# Reading a minibinder interface, edit by edit

Our target was a DUF2513 domain-containing protein from Eubacteriales.

Target sequence: MVCMKLNMDCVRAVMLCAEEYTDYNHYCYFISYQKNNVNDFLLDDPETPPAYQLELEKTYDNDDLFYAVEYCVKSGFVETLFSKDTYRIPISRITPDGHRFLENIRSDTNWEKVKSVAKKAGSFSADVIIEIAKNVAVEAAKHFLTNT

Starting binder sequence: DSREDYTPAQRVLYKRVIREALAEFFAENDIFNYDEAALRRHLKRALLRAAAEESDPDTAAALRRLARRVPDYNVNSLAEDYFYEVNGFTPRV

Folding the sequences together gives this model.
Amino acid sequence: MVCMKLNMDCVRAVMLCAEEYTDYNHYCYFISYQKNNVNDFLLDDPETPPAYQLELEKTYDNDDLFYAVEYCVKSGFVETLFSKDTYRIPISRITPDGHRFLENIRSDTNWEKVKSVAKKAGSFSADVIIEIAKNVAVEAAKHFLTNT
Amino acid sequence: DSREDYTPAQRVLYKRVIREALAEFFAENDIFNYDEAALRRHLKRALLRAAAEESDPDTAAALRRLARRVPDYNVNSLAEDYFYEVNGFTPRV
Repeated sequence: MVCMKLNMDCVRAVMLCAEEYTDYNHYCYFISYQKNNVNDFLLDDPETPPAYQLELEKTYDNDDLFYAVEYCVKSGFVETLFSKDTYRIPISRITPDGHRFLENIRSDTNWEKVKSVAKKAGSFSADVIIEIAKNVAVEAAKHFLTNT
Repeated sequence: DSREDYTPAQRVLYKRVIREALAEFFAENDIFNYDEAALRRHLKRALLRAAAEESDPDTAAALRRLARRVPDYNVNSLAEDYFYEVNGFTPRV
């Protein structure tokens, strides 16, 4: 990362949020306060962030949250309704790759292992994180099947 | 300028002018792959045309002020809002 620190707990929270708040006719959006120009003459009022964003912001500041959303988009974990750069990211669905990733990190136990391995590896690139999450989940399943 | 420099009636008017201009533009252009500069010029022209047609001098002046500010706006946000409106997409919550 050149300029921003990625918060992986925030990435997981964004993925769980996207799973809960996207469906057939609804999208899950996040707003950047830094990019949202409240002096835009074309808006009546600044757009209010959705309740799920406000809830996440109790734990993650807006810049870290929006950066995690961008990570999810660029990693191919989610798709967006509108691709042009704006002050918001409108998630339309989780991709098949995103679903596989989320399932591998849903377990708190597995997630802590994924974060530990990624930290030791010194990389939070999507390809590395996906492979780590897959390996941790496979090893957990093997251990369960052989020791139970 | 800020939106508070315009009366509520003026805000209703320029939002309608912009909305109609967006519909005009995207009837001929791809909303997922458009020339941003062309959109800016189209919006500016629409606002100036509306100003020329306006009988109230204060409203005409307001529309001309807005037309001078269009280059400073993120017109992609206007296109995004238009896209949601015409496709009926609703944010969750």

All the structures and binding changes we will discuss came from a model's predictions for each variant, not from measurements.

## 1. F83Y and P91A

We begin with F83Y and P91A, which together ranked higher than the start and became the current lead. In helix 4, the tyrosine kept target F82 but let go of target L81. The loop alanine lay against target Y27 and Y29, as proline had. The gain may have arisen elsewhere, as binder R3 and Y6 reached target L43.

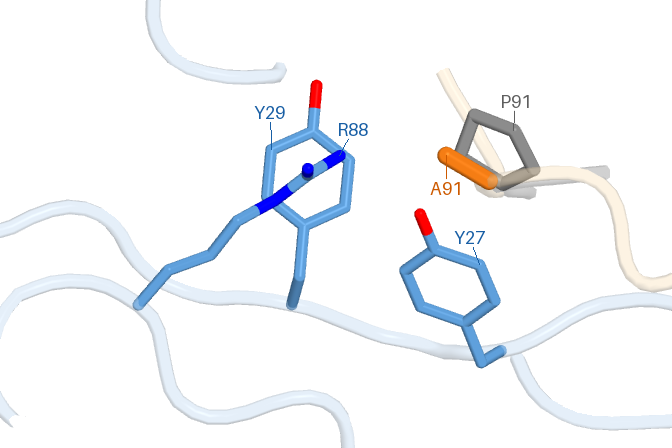
P91A near target Y27, Y29 and R88, with the old side chain gray, the new one orange and target residues blue. Throughout, dashed lines are the polar contacts of just the one model drawn; the text goes by what most predictions agree on, which may be fewer bonds.

## 2. R3I and E80D

R3I with E80D was predicted to be tolerated, leaving the current lead unchanged. Loop residue 3 lost its salt bridge to target D45 but rested against target L43 and D44. In helix 4, the shorter aspartate exchanged contacts with target F82, K84 and D85 for a hydrogen bond to S83. Perhaps the new contacts offset the losses.

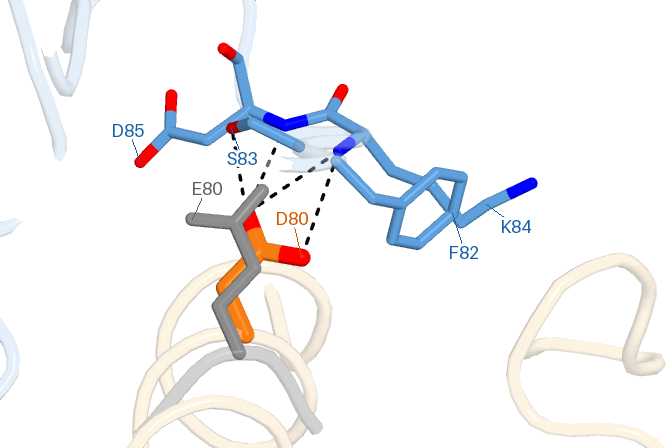
E80D beside target F82, S83, K84 and D85.

## 3. Y73L and Y84L

Y73L and Y84L were expected to help, and both were carried forward. Loop residue 73 moved from target N37 and F41 to L42 and L43, suitably nonpolar partners for leucine. In helix 4, residue 84 kept target Y27 and L81 while losing P90. We cannot separate their contributions.

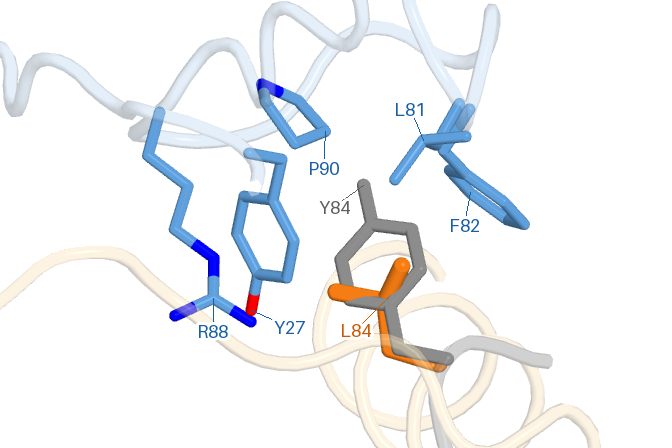
Y84L among target Y27, L81, F82, R88 and P90.

## 4. R11L and N76D

For R11L with N76D, the predicted effect was strongly negative. In helix 1, residue 11 went from grazing target L43 to resting on L42. In helix 4, residue 76 stayed against target K84 but lost its hydrogen bond to the D85 backbone, possibly because aspartate lacks asparagine's donor group.

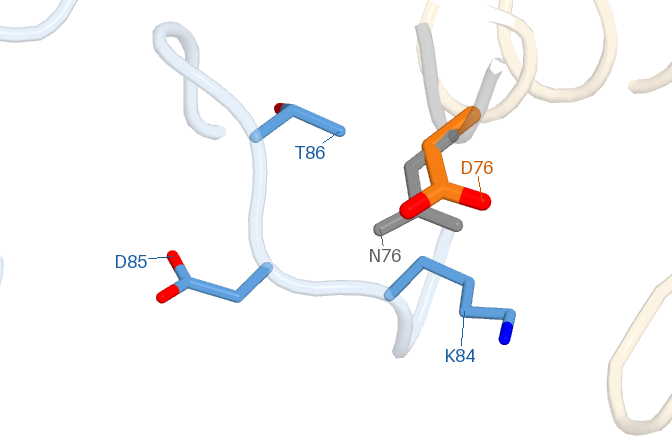
N76D beside target K84, D85 and T86.

## 5. R3N and F89W

The R3N and F89W mutant ranked lower than the current lead. Arginine had engaged target F41, D44 and D45; asparagine only bonded to the target L43 backbone. The loop tryptophan kept target Y27 and L81 and added Y24, N25, H26 and S92. Notice that a wider footprint there did not ensure a better design.

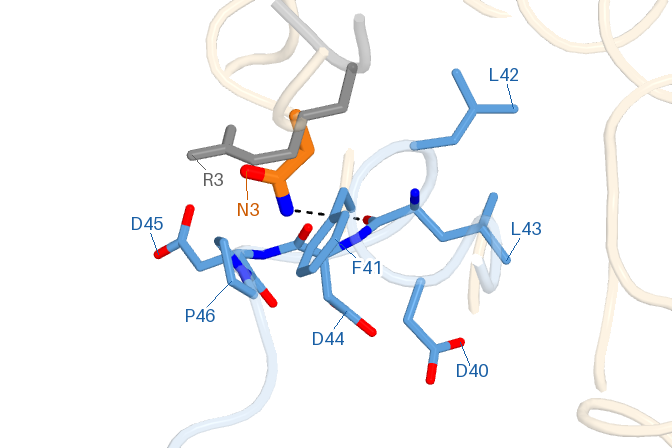
R3N along target residues D40 through P46.

## 6. R3P and A91P

R3P with A91P was predicted to be severely damaging. Proline has neither a charge nor a backbone NH, and residue 3 lost its salt bridge to target D45 and its hydrogen bonds to F41 and D44. Residue 91 kept its partners, while binder E80 lost its bond to target T86.

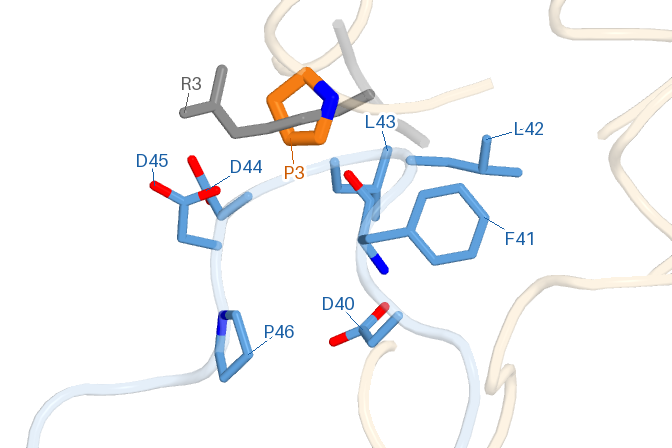
R3P along target residues D40 through P46.

## 7. L78I and D81L

Two helix 4 edits, L78I and D81L, were predicted to be advantageous and joined the current lead. Residue 78, previously just brushing target N39 and L43, settled against V38 and L42. Binder residue 81 traded a salt bridge with target R88 for packing against it. This face of the helix apparently suited nonpolar contact.

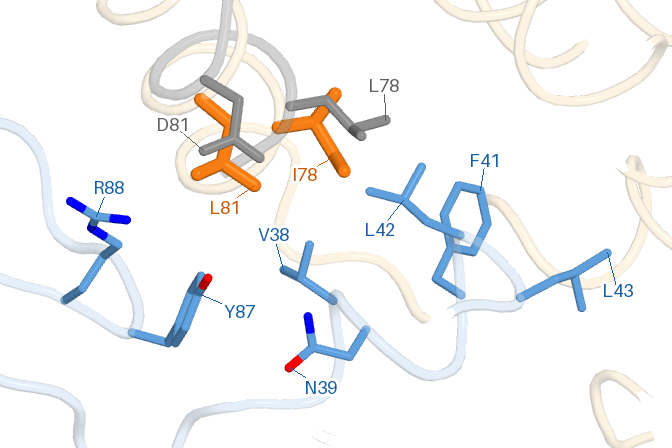
L78I and D81L with target residues including V38, L42 and R88.

## 8. K15G and L73F

K15G and L73F were expected to hurt badly. Glycine removed the salt bridge to target D44 and may also have loosened helix 1. Phenylalanine met target F41 as leucine had, but nearby binder V70 lost that ring, and binder D72 lost its backbone bond to target N37.

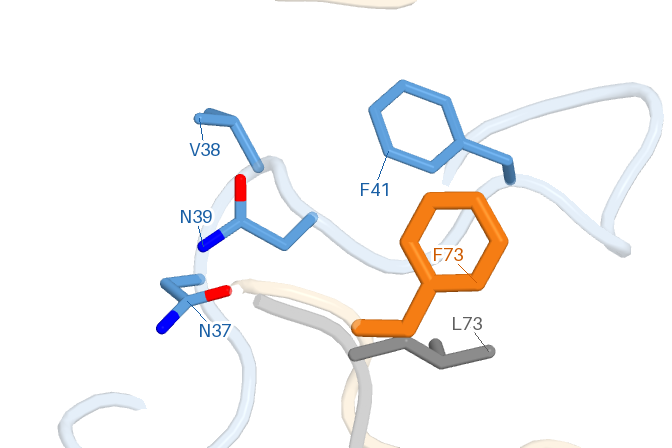
L73F near target N37, V38, N39 and F41.

## 9. I18V and I78L

Next came I18V and I78L, which ranked higher and became the current lead. In helix 1, valine only skimmed target L42, where isoleucine had skimmed F41 too. The restored leucine kept target V38 and L42. Binder L43 gained contact with target F41, but the edited residues' own contacts did not explain the improvement.

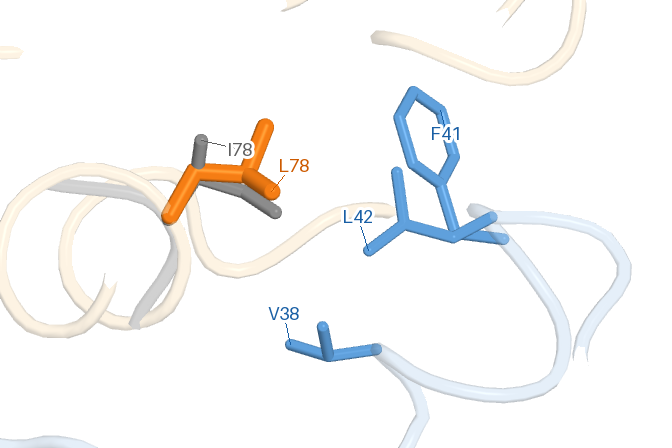
I78L beside target V38, F41 and L42.

## 10. L73A and A91P

The predicted effect of L73A with A91P was negative. Alanine at 73 still touched target F41 but no longer reached V38, while proline preserved the contacts with target Y27 and Y29. Lost packing was one possible cause, although both mutants that restored this proline fell behind.

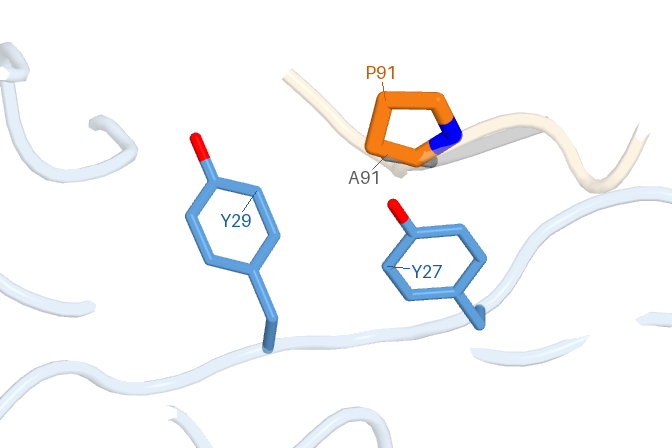
A91P beside target Y27 and Y29.

## 11. I31V and L81I

I31V with L81I was expected to hurt. The loop valine made firmer contact with target F82, while binder residue 81 kept target V38 and lost R88. Isoleucine branches closer to the backbone than leucine, which may have made spanning both partners harder.

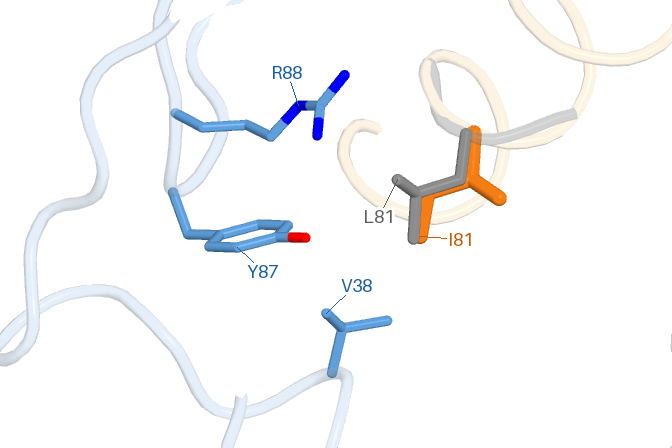
L81I near target V38, Y87 and R88.

## 12. R11L and Y14V

In helix 1, R11L and Y14V together ranked far lower. The tyrosine had covered target F41, L42 and L43 and hydrogen-bonded to the F41 backbone; valine scarcely reached L42. Residue 11 shifted from target L43 to F41, and binder R3 switched from target D45 to E47, suggesting that the whole patch had rearranged.

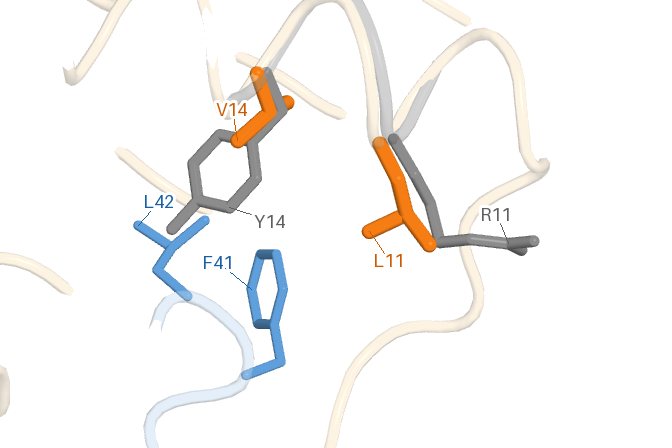
Y14V and R11L near target F41 and L42, with the old binder overlaid on the new pose.

## 13. L73P and E80S

L73P with E80S ranked about level, so the current lead stayed. Proline kept target F41 but lost V38. Serine gave up target T86, P90 and the R88 salt bridge, retaining F82 and bonding to D85. Binder S77 also bonded to target D85, perhaps compensating.

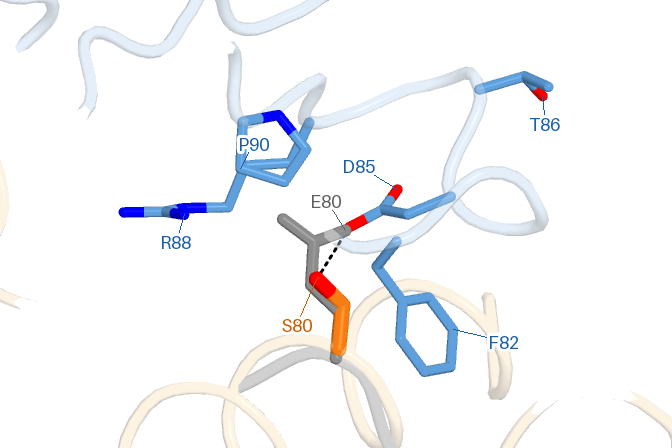
E80S among target F82, D85, T86, R88 and P90.

## 14. F89Y and T90N

The loop edits F89Y and T90N were predicted to be tolerated but were not adopted. Tyrosine preserved the packing against target Y27 and L81. Asparagine lost target H26 yet kept the backbone-to-backbone bond with Y27, which does not directly involve the side chain.

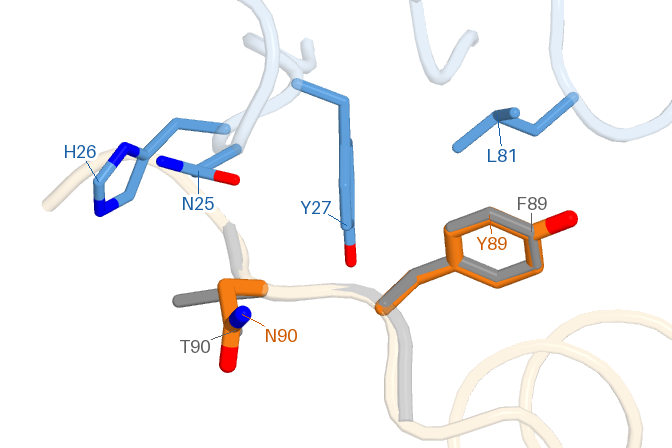
T90N and F89Y near target N25, H26, Y27 and L81.

## 15. R11L and L81I

Pairing R11L with L81I was predicted to be damaging. Leucine at 11 lay against target L43, as arginine had, while isoleucine again lost target R88. That repetition hinted at a preference for leucine at binder position 81, though neither edit was tested alone.

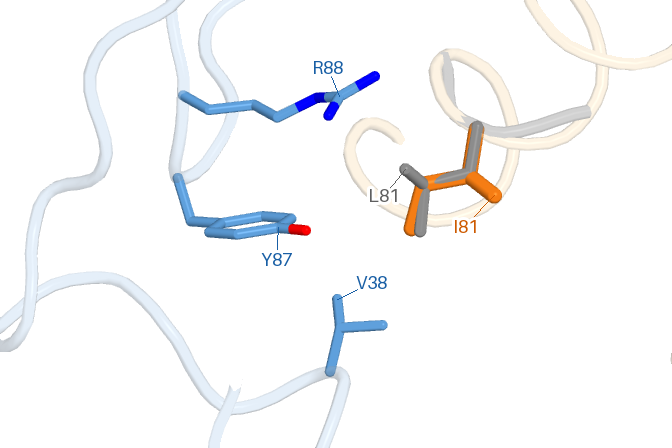
L81I with target V38, Y87 and R88.

## 16. R3V and R69E

R3V and R69E had a large negative predicted effect. Valine lost target L43 and the D45 salt bridge. In helix 3, residue 69 lost its salt bridge and hydrogen bond to target D40 and most of its contact with F41. Glutamate was plausibly repelled by this acidic stretch.

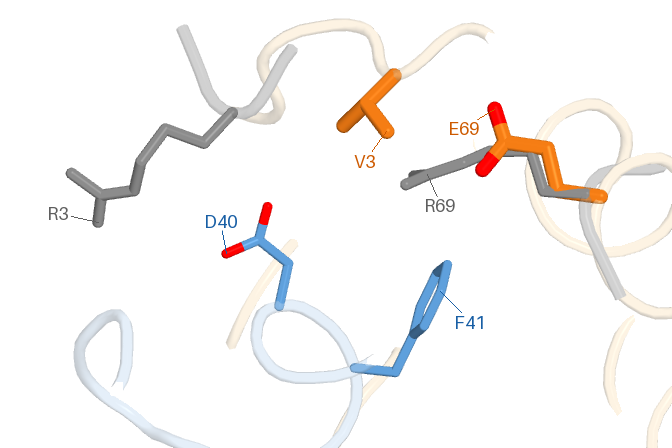
R3V and R69E near target D40 and F41, with the old binder overlaid on the new pose.

## 17. Y14F and A91Q

Y14F with A91Q ranked far below the current lead. Without its hydroxyl, residue 14 lost the bond to the target F41 backbone and touched only target L43. Glutamine kept target Y27 and Y29 and added a hydrogen bond to Y27. The missing hydroxyl was the likelier cause, though we cannot exclude the glutamine.

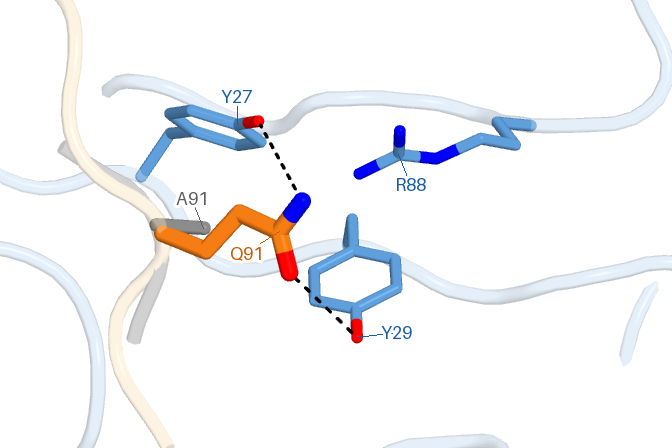
A91Q near target Y27, Y29 and R88.

## 18. I31L and A79L

I31L and A79L were expected to hurt. Loop residue 31 remained at the fringe near target K84, while leucine in helix 4 made fuller contact with target F82. Losses elsewhere may have outweighed this: binder L43 left target F41, and binder N74 lost its bond to target D85.

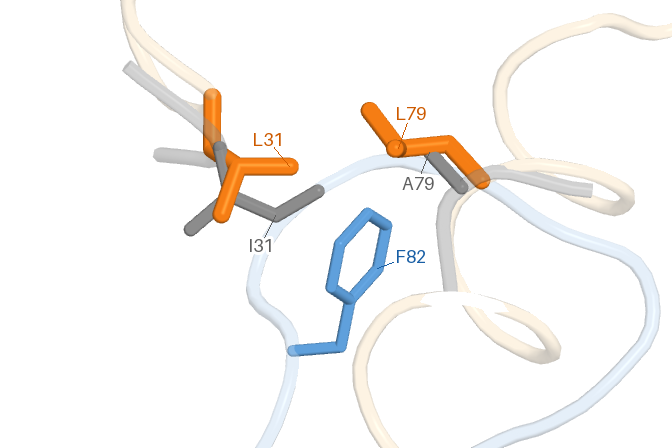
I31L and A79L near target F82.

## What this target wants from a binder

Mutant 9 was the best overall and ranked far higher than the start. It carried I18V, Y73L, D81L, F83Y, Y84L and P91A.

Final binder sequence: DSREDYTPAQRVLYKRVVREALAEFFAENDIFNYDEAALRRHLKRALLRAAAEESDPDTAAALRRLARRVPDLNVNSLAELYYLEVNGFTARV

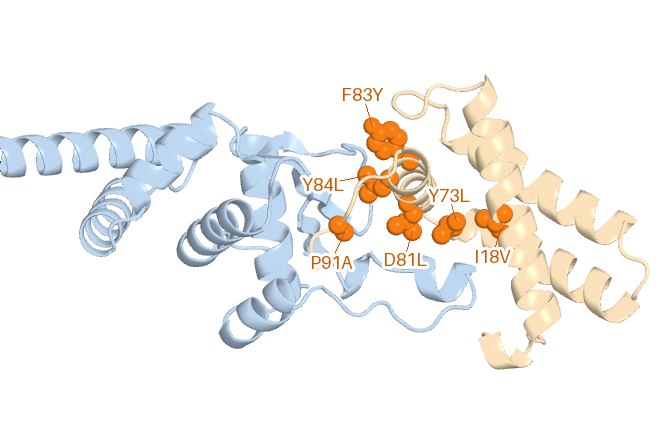
The final complex, with the target pale blue, the binder pale orange and side chains that differ from the start as orange spheres.

So what should we take home, remembering that every edit came with a partner? The predictions favored covering target F41, L42 and L43 with a tyrosine at binder position 14, its hydroxyl bonded to the target backbone. They favored positive side chains at binder positions 15 and 69, facing target D44 and D40, and less strictly at 3, facing D45.

They also favored leucines at binder positions 73, 78 and 81 around target V38, and leucine at 84 with phenylalanine or tyrosine at 89 against target Y27 and L81. Binder residues 90 and 92 paired with the target Y27 backbone, with alanine preferred between them, while position 80 accepted smaller polar residues.

The changes to avoid, by these predictions, were replacing binder Y14, removing or reversing the charges at 15 and 69, and placing leucine at 11, isoleucine at 81 or proline at 91.